# Side-chain swaps in a minibinder against a Bizionia polyketide cyclase family protein

The target is a Bizionia protein of the polyketide cyclase / dehydrase and lipid transport family, possibly a single domain of it. Its site combines largely hydrophobic helical surfaces with neighbouring strands and loops. Every statement about binding here, like every structure, comes from computation rather than experiment.

Target sequence: MTYTTEIRINQNLETFTSKLINTDNLKHWQLGLNDYDYIYGTPSKTGFKIRLHYTLDTKSFFLIQTISKSALPDELHLTYESKGIYTIQENCFTAVSEKESLWVSKNEVIPTTFKMRLMLLIMPSIFKNQTKTYMQNFKNFAENGISINPKK

Starting binder, 65 residues: SYVEQLSPEGRRFLAGALSLRKKIAGMDPAYQIAYIMDLVAKGLDLDNVPDELKRQAAKEGLAAQ

Structure prediction before any mutation:
Amino acid sequence: MTYTTEIRINQNLETFTSKLINTDNLKHWQLGLNDYDYIYGTPSKTGFKIRLHYTLDTKSFFLIQTISKSALPDELHLTYESKGIYTIQENCFTAVSEKESLWVSKNEVIPTTFKMRLMLLIMPSIFKNQTKTYMQNFKNFAENGISINPKK
Amino acid sequence: SYVEQLSPEGRRFLAGALSLRKKIAGMDPAYQIAYIMDLVAKGLDLDNVPDELKRQAAKEGLAAQ
């Protein structure tokens, strides 16, 4: 399934995208992120690969994030791999003004198991809602320094 | 229907998935995804099967063990 989400960030393009690409900031806008492991590549560059570890209500899982294309500040394309699902995320960034940017995120979510296909049939909006929430959490962090996780 | 084509294991999973959807409704999407990922990983956890579907499966001889 494919969906597009967008949000306006009240920061100039370079400041906004510098905060977004910084892996150490993920814990500030991704609820339940514990830590990440380095796998391969150079931070912010195409091919950079990490494993992200999440825990919520004693439920743990991980995602493997790869930068499939880095053309900052204009574009950042990512893939996410986990058990039962593969996501292609294409992010585009534009300056609305000197102090405001637009972030457009296009996601293709590909279930790789029958069980995940069934989950997406009965909950078709779950990943779109997650993307919207994470983008709003990033906006809160980037603009106001509000971390979704209470520990700095 | 697509449900009628499911194996006994697939029908048990669907029952658990429908029960989970109701349980996690209204949670932050991050929590919802964590519960979904956990259910998909475990797959055959009969403790999550709703009583109604357990009774239906027993009636049809599709009991989950």

Each variant is made from the reference, the best design so far, and compared with it.

## Arg21 to Phe

In the binder's first helix, Arg21 lies against target Ile122 and Met123 and hydrogen-bonds to the Ile122 backbone. With Phe here, predicted binding goes down. The ring touches both residues but cannot donate the hydrogen bond, which probably explains the loss.

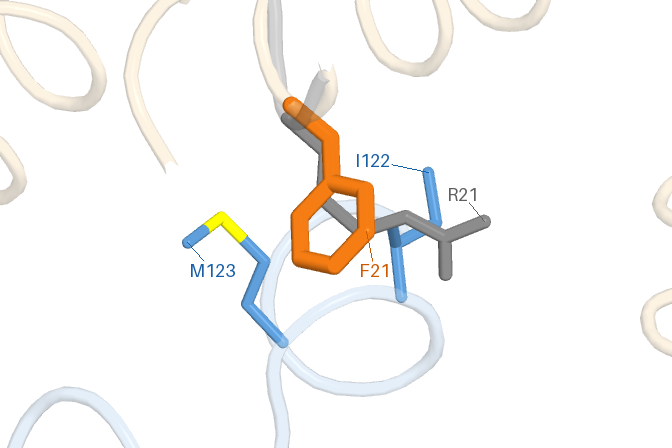
Arg21 to Phe beside target Ile122 and Met123, with the old side chain gray, the new one orange and target residues blue. Throughout, dashed lines are the polar contacts of just the one model drawn; some don't hold up in repeat predictions, and the text doesn't count them.

## Arg21 to Phe and Gln32 to Met

The same swap is paired with Met at second-helix Gln32, which touches target Ile126. Under this variant, interaction is predicted to be strongly disfavoured. The binder cannot be placed reliably, so no contacts are available to explain why.

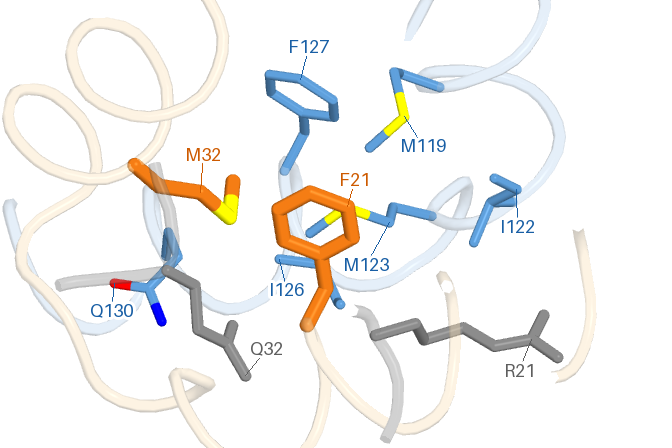
Arg21 to Phe and Gln32 to Met, with target Ile122, Met123 and Ile126.

## Tyr31 to Ile and Leu39 to Met

In the binder's second helix, Tyr31 contacts target Leu31, Leu56 and Asp57, while Leu39 grazes target Met119. Relative to the reference, the modelled interaction is neither stronger nor weaker. Ile31 keeps the leucines but loses Asp57, and Met39 settles against Met119, changes that may offset each other.

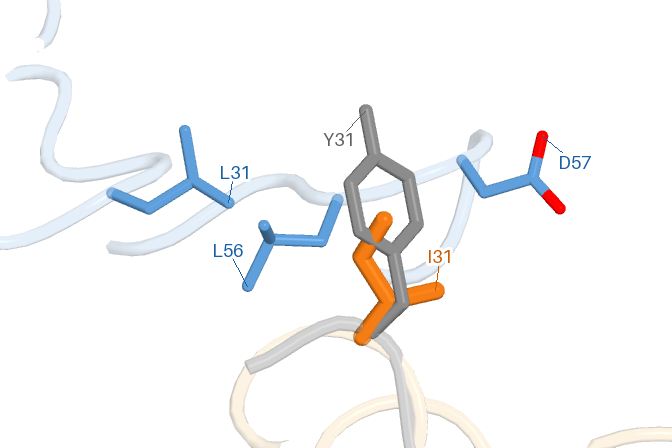
Tyr31 to Ile beside target Leu31, Leu56 and Asp57.

## Met27 to Lys

Binder Met27, in the loop after the first helix, has no persistent target contact. Predicted affinity is maintained with Lys, which only brushes target Asp57, apparently too lightly for the opposite charges to help.

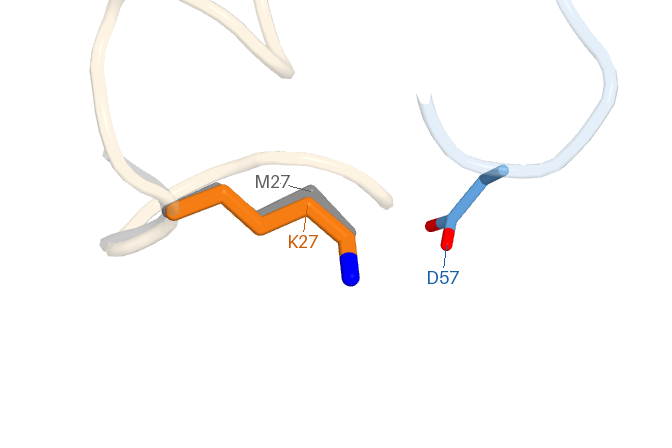
Met27 to Lys near target Asp57.

## Ala34 to Phe and Met37 to Phe

Both second-helix residues touch target Phe61, and Ala34 also meets target Leu56. With these swaps, computed binding goes down. The rings reach further, Phe34 to target Tyr54 and Phe37 to target Ile85 and Phe127, among others. However, binder Tyr31 and Tyr35 lose target Asp57, suggesting that the bulk displaces the helix.

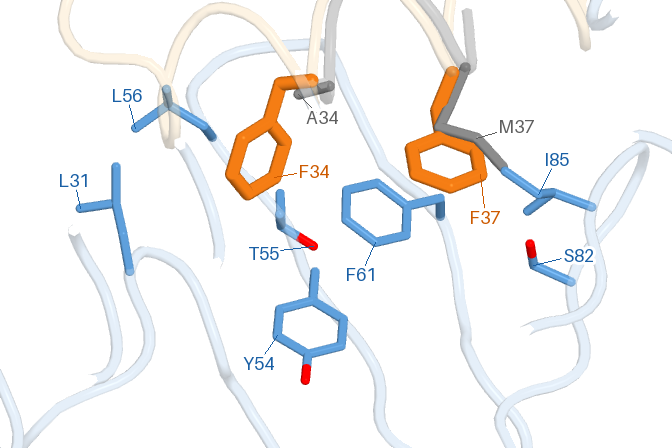
Ala34 to Phe and Met37 to Phe among target Tyr54, Leu56, Phe61 and Ile85.

## Met27 to Lys and Leu44 to Pro

Neither binder loop residue contacts the target steadily. Under this variant, interaction is predicted to be favoured, and both swaps enter the reference. The backbones of binder Val40, Lys42 and Pro44 now hydrogen-bond to target Lys115, and binder Leu46 meets target Phe114. Since Lys27 alone is neutral, proline is the likely cause, perhaps by restricting the loop to a shape that presents its carbonyls to Lys115.

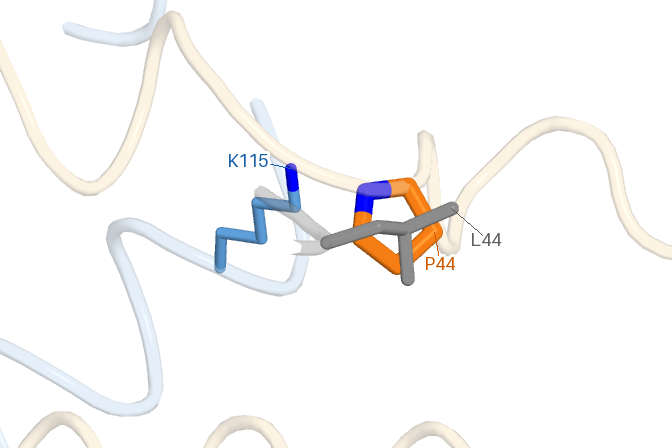
Leu44 to Pro beside target Lys115.

## Gln32 to Leu and Pro44 to Tyr

Binder Gln32 rests on target Ile126, and the Pro44 backbone bonds to target Lys115. The swaps make the modelled interaction much weaker than in the reference. Leu32 adds target Met123, but Tyr44 hardly reaches Lys115, and binder Val40 loses its bond there. A disturbed loop is plausible, although neither swap is isolated.

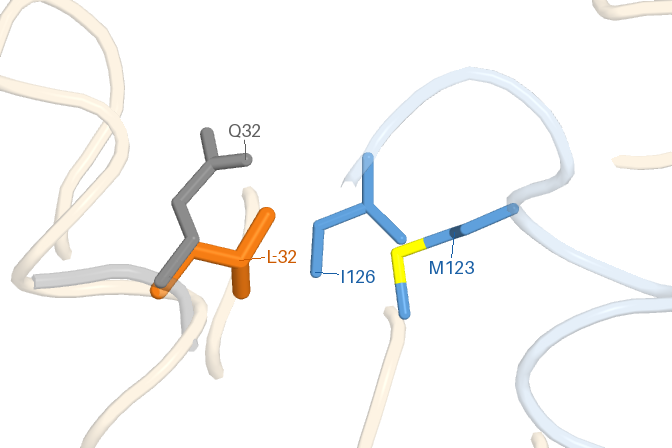
Gln32 to Leu beside target Met123 and Ile126.

## Val40 to Trp and Asp45 to Glu

Val40, late in the binder's second helix, touches target Lys115 and Met116; loop residue Asp45 has no stable partner. Predicted affinity worsens sharply. Trp40 extends to target Lys83, Gly84 and Thr113, while Glu45 skims Lys115. Binder Lys42 and Asp47 lose hydrogen bonds to the target, so the pair may dislodge the loop.

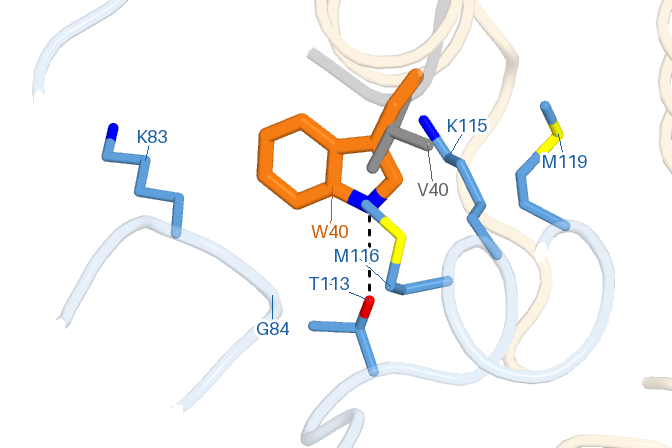
Val40 to Trp among target Lys83, Gly84, Thr113, Lys115 and Met116.

## Tyr35 to Asn and Gly43 to Trp

Binder Tyr35 hydrogen-bonds to target Asp57 and touches Lys59, while Gly43 in the binder's loop grazes target Lys115. Predicted binding stays put. Asn35 bonds to Lys59 and the Trp43 backbone to Lys115, perhaps compensating for the polar links lost by binder Asp38, Lys42 and Pro44.

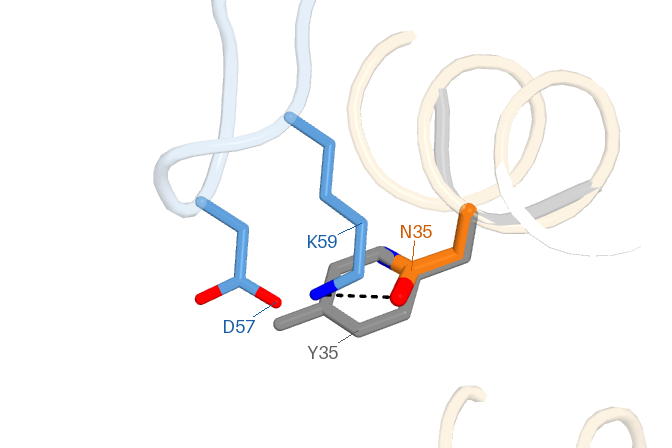
Tyr35 to Asn beside target Asp57 and Lys59.

## Lys54 to Val

Lys54, in the binder's third helix, makes no lasting target contact. With Val, interaction is expected to be favoured, and the variant becomes the reference. Val54 nestles against target Phe114, Arg117 and Leu118. Binder Val49 and Asp51 gain a backbone hydrogen bond and a salt bridge, respectively, with Arg117, and binder Arg55 meets target Leu121. Exchanging a positive charge for a compact hydrophobic group probably lets this helix approach.

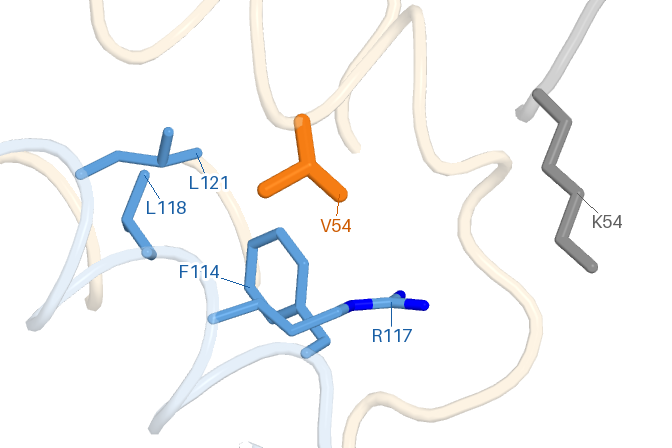
Lys54 to Val, with the old binder laid onto the new pose, beside target Phe114, Arg117, Leu118 and Leu121.

## Phe13 to Leu and Asp38 to Tyr

First-helix Phe13 contacts target Lys115, Leu118 and Met119; second-helix Asp38 forms a salt bridge with target Lys59. The modelled interaction is stronger than in the reference, and both swaps are carried forward. Leu13 sits against target Phe114 and Lys115, while Tyr38 touches Lys59 without the bridge. Binder Ala17 gains Leu118, and binder Lys27 pairs with target Asp57. The smaller leucine may let the binder settle better, although this variant cannot separate the swaps.

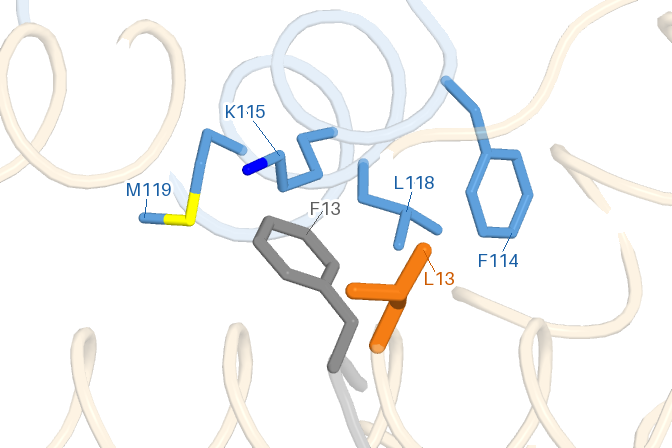
Phe13 to Leu among target Phe114, Lys115, Leu118 and Met119.

## Tyr31 to Lys

Binder Tyr31 still lies across target Leu31, Leu56 and Asp57. Computed affinity is maintained with Lys. It gives up target Leu31 but forms a salt bridge with Asp57, apparently an even trade.

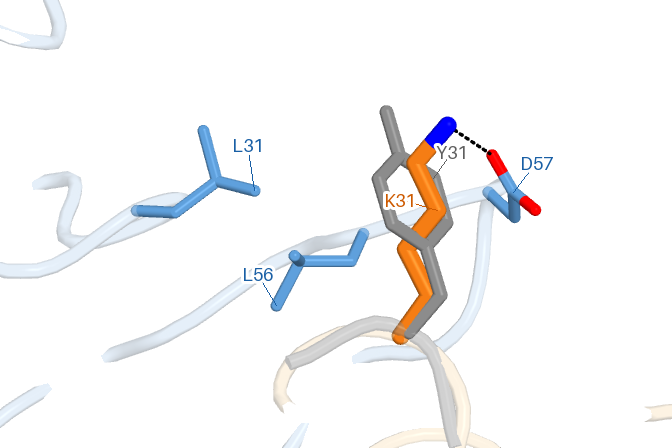
Tyr31 to Lys beside target Leu31, Leu56 and Asp57.

## Tyr31 to Val and Asp45 to Val

Binder Tyr31 has those same partners, while Asp45 in this reference hydrogen-bonds to target Thr113 and the backbone of Phe114 and Lys115. With two valines, predicted binding goes down steeply. Val31 retains only target Leu56, and Val45 merely brushes target Thr112 and Thr113. Because position 31 tolerates other swaps, loss of the aspartate's hydrogen bonds is the likelier cause, though it is not tested alone.

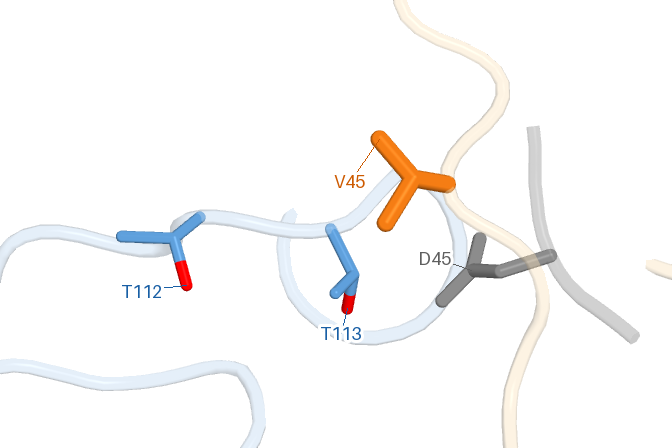
Asp45 to Val, with the old binder laid onto the new pose, near target Thr112 and Thr113.

## Ala17 to Trp and Gly43 to Asp

First-helix Ala17 touches target Leu118, and binder Gly43 scarcely meets target Lys115. Under this variant, interaction is predicted to be heavily disfavoured. Both new residues hydrogen-bond to Lys115, and Trp17 spreads as far as target Ile122 and Met123. Yet binder Arg21 loses its bond to Ile122, and binder Leu6 and Ile24 lose contacts, suggesting that the indole wedges the first helix away.

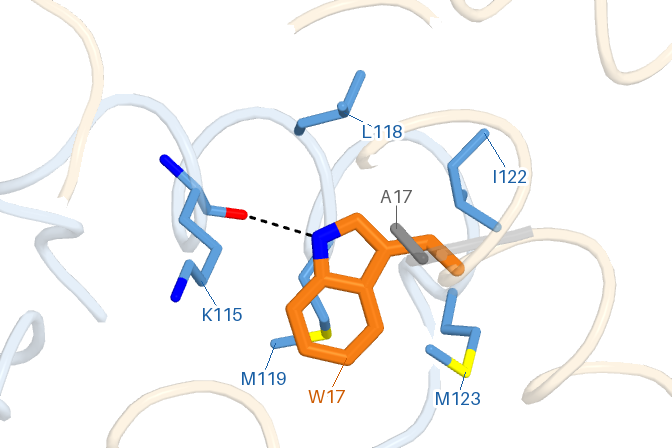
Ala17 to Trp among target Lys115, Leu118, Met119, Ile122 and Met123.

## Tyr38 to Asp

This swap restores the original residue at binder position 38, where Tyr leans on target Lys59. The modelled interaction is about as strong as in the reference. The Lys59 salt bridge returns, while binder Lys27 loses its bridge to target Asp57. This indifference points to Leu13 as the source of the earlier gain; the reference keeps Tyr38.

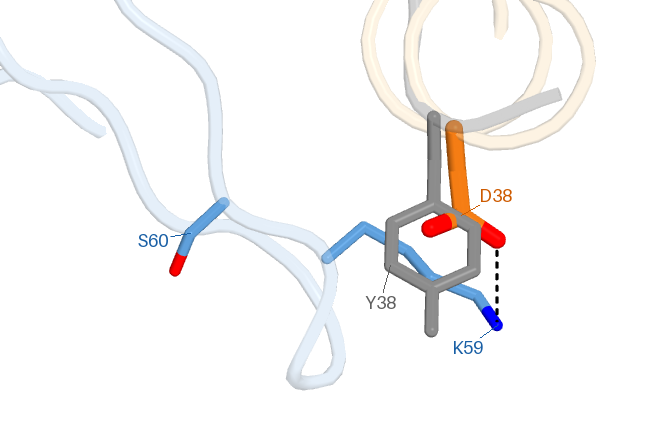
Tyr38 to Asp beside target Lys59 and Ser60.

## Pro29 to Arg and Arg55 to Thr

Pro29 begins the binder's second helix against target Asn129 and Gln130, and third-helix Arg55 touches target Leu121. Predicted affinity worsens greatly. No dependable bound arrangement emerges, so contacts cannot explain the result. Proline suits helix starts and threonine is a poor helix former, so either swap might unsettle the fold.

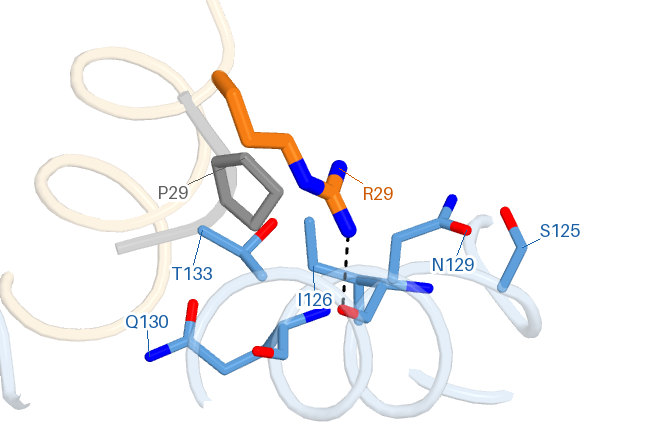
Pro29 to Arg, with target Ile126, Asn129, Gln130 and Thr133.

## Leu13 to Trp and Ala17 to Leu

One turn apart in the binder, Leu13 touches target Phe114 and Lys115, and Ala17 touches target Leu118. With both enlarged, computed binding goes far down. Trp13 bonds to the Lys115 backbone and Leu17 adds target Met119, but binder Arg21 again loses its hydrogen bond and Ile24 its contact with target Met123. Crowding beneath the first helix is the likely reason.

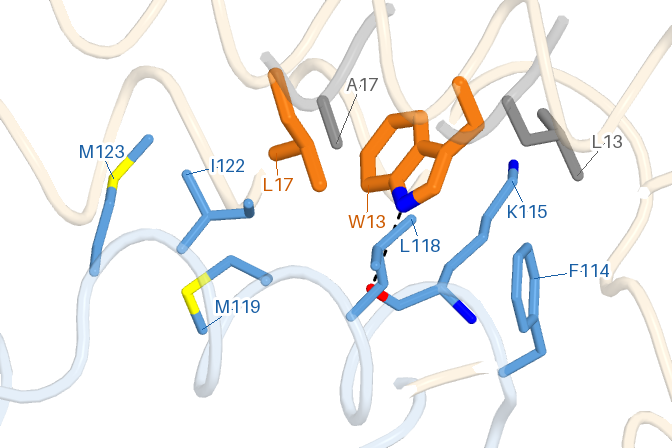
Leu13 to Trp and Ala17 to Leu beside target Phe114, Lys115, Leu118 and Met119.

## Tyr31 to Leu and Ile33 to Arg

Binder Tyr31 covers target Leu31, Leu56 and Asp57, and binder Ile33 meets target Ile126, Phe127 and Gln130. Interaction is expected to be essentially unaffected. The new leucine keeps Leu56 and Asp57. Arg33 trades Ile126 for target Phe61 and hydrogen-bonds to target Tyr134, so its aliphatic stem may stand in for isoleucine.

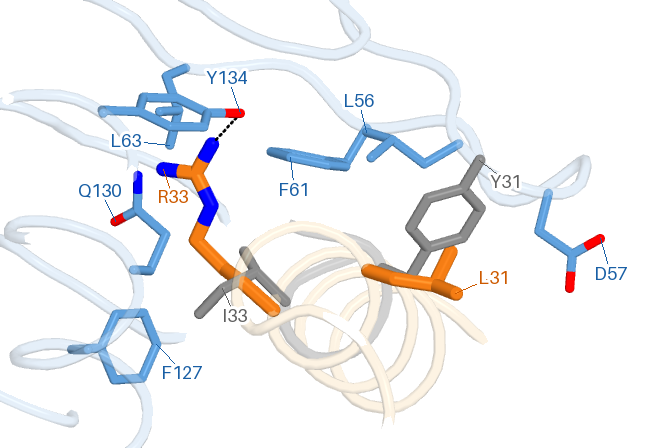
Tyr31 to Leu and Ile33 to Arg among target Leu56, Asp57, Phe61, Phe127 and Tyr134.

## Asp51 to Ala

Third-helix Asp51 forms a salt bridge with target Arg117. Relative to the reference, Ala makes the predicted interaction neither stronger nor weaker. Both the bridge and binder Val49's backbone bond to Arg117 disappear, suggesting that the third helix relies mainly on packing.

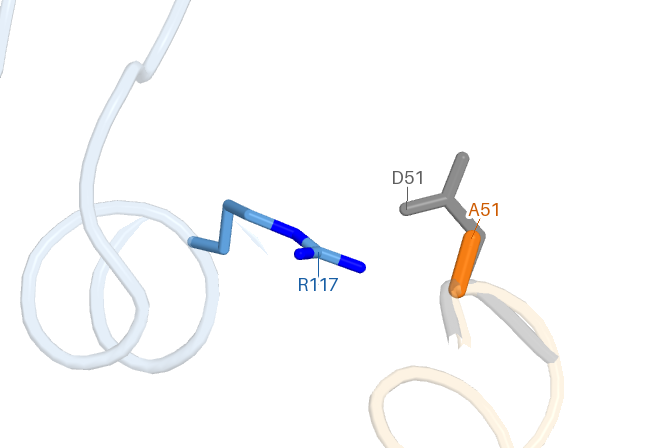
Asp51 to Ala near target Arg117.

## The resulting design

The best design carries Phe13 to Leu, Met27 to Lys, Asp38 to Tyr, Leu44 to Pro and Lys54 to Val. It is predicted to bind far better than the start, with a confidently modelled interface.

Final sequence: SYVEQLSPEGRRLLAGALSLRKKIAGKDPAYQIAYIMYLVAKGPDLDNVPDELVRQAAKEGLAAQ

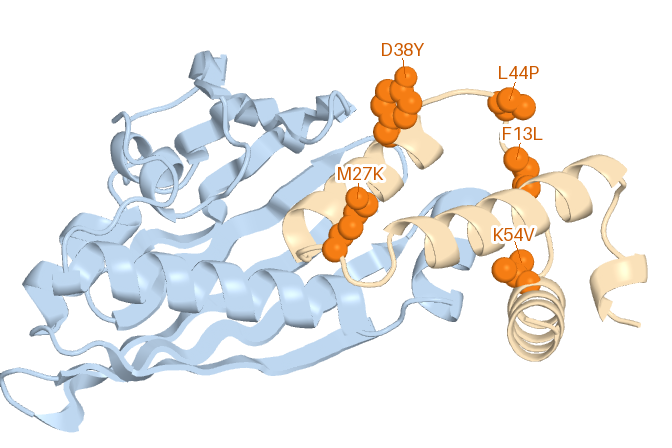
The final complex, with the target pale blue, the binder pale orange and side chains that differ from the start as orange spheres.

The predictions favour compact hydrophobic side chains against the target helix running from Phe114 to Ile122: Leu at binder position 13, Ala at 17 and Val at 54. They also favour Arg21 bonding to the target backbone, and a loop with Pro44 and Asp45 that offers hydrogen-bond acceptors to target Thr113 through Lys115. The binder's second helix supplies further packing through Ala34, Ile36, Met37 and Val40.

Binder positions 31, 33, 35, 38 and 51 accept some quite different side chains, and individual salt bridges appear dispensable. The changes to avoid are those that remove the Arg21 or Asp45 hydrogen bonds and, on the evidence of paired swaps only, those that replace Pro29, Gln32, Pro44 or Arg55 or add bulk at 13, 17, 34, 37 or 40. In these models, such bulky variants gain local contacts while losing hydrogen bonds elsewhere, and predicted binding falls.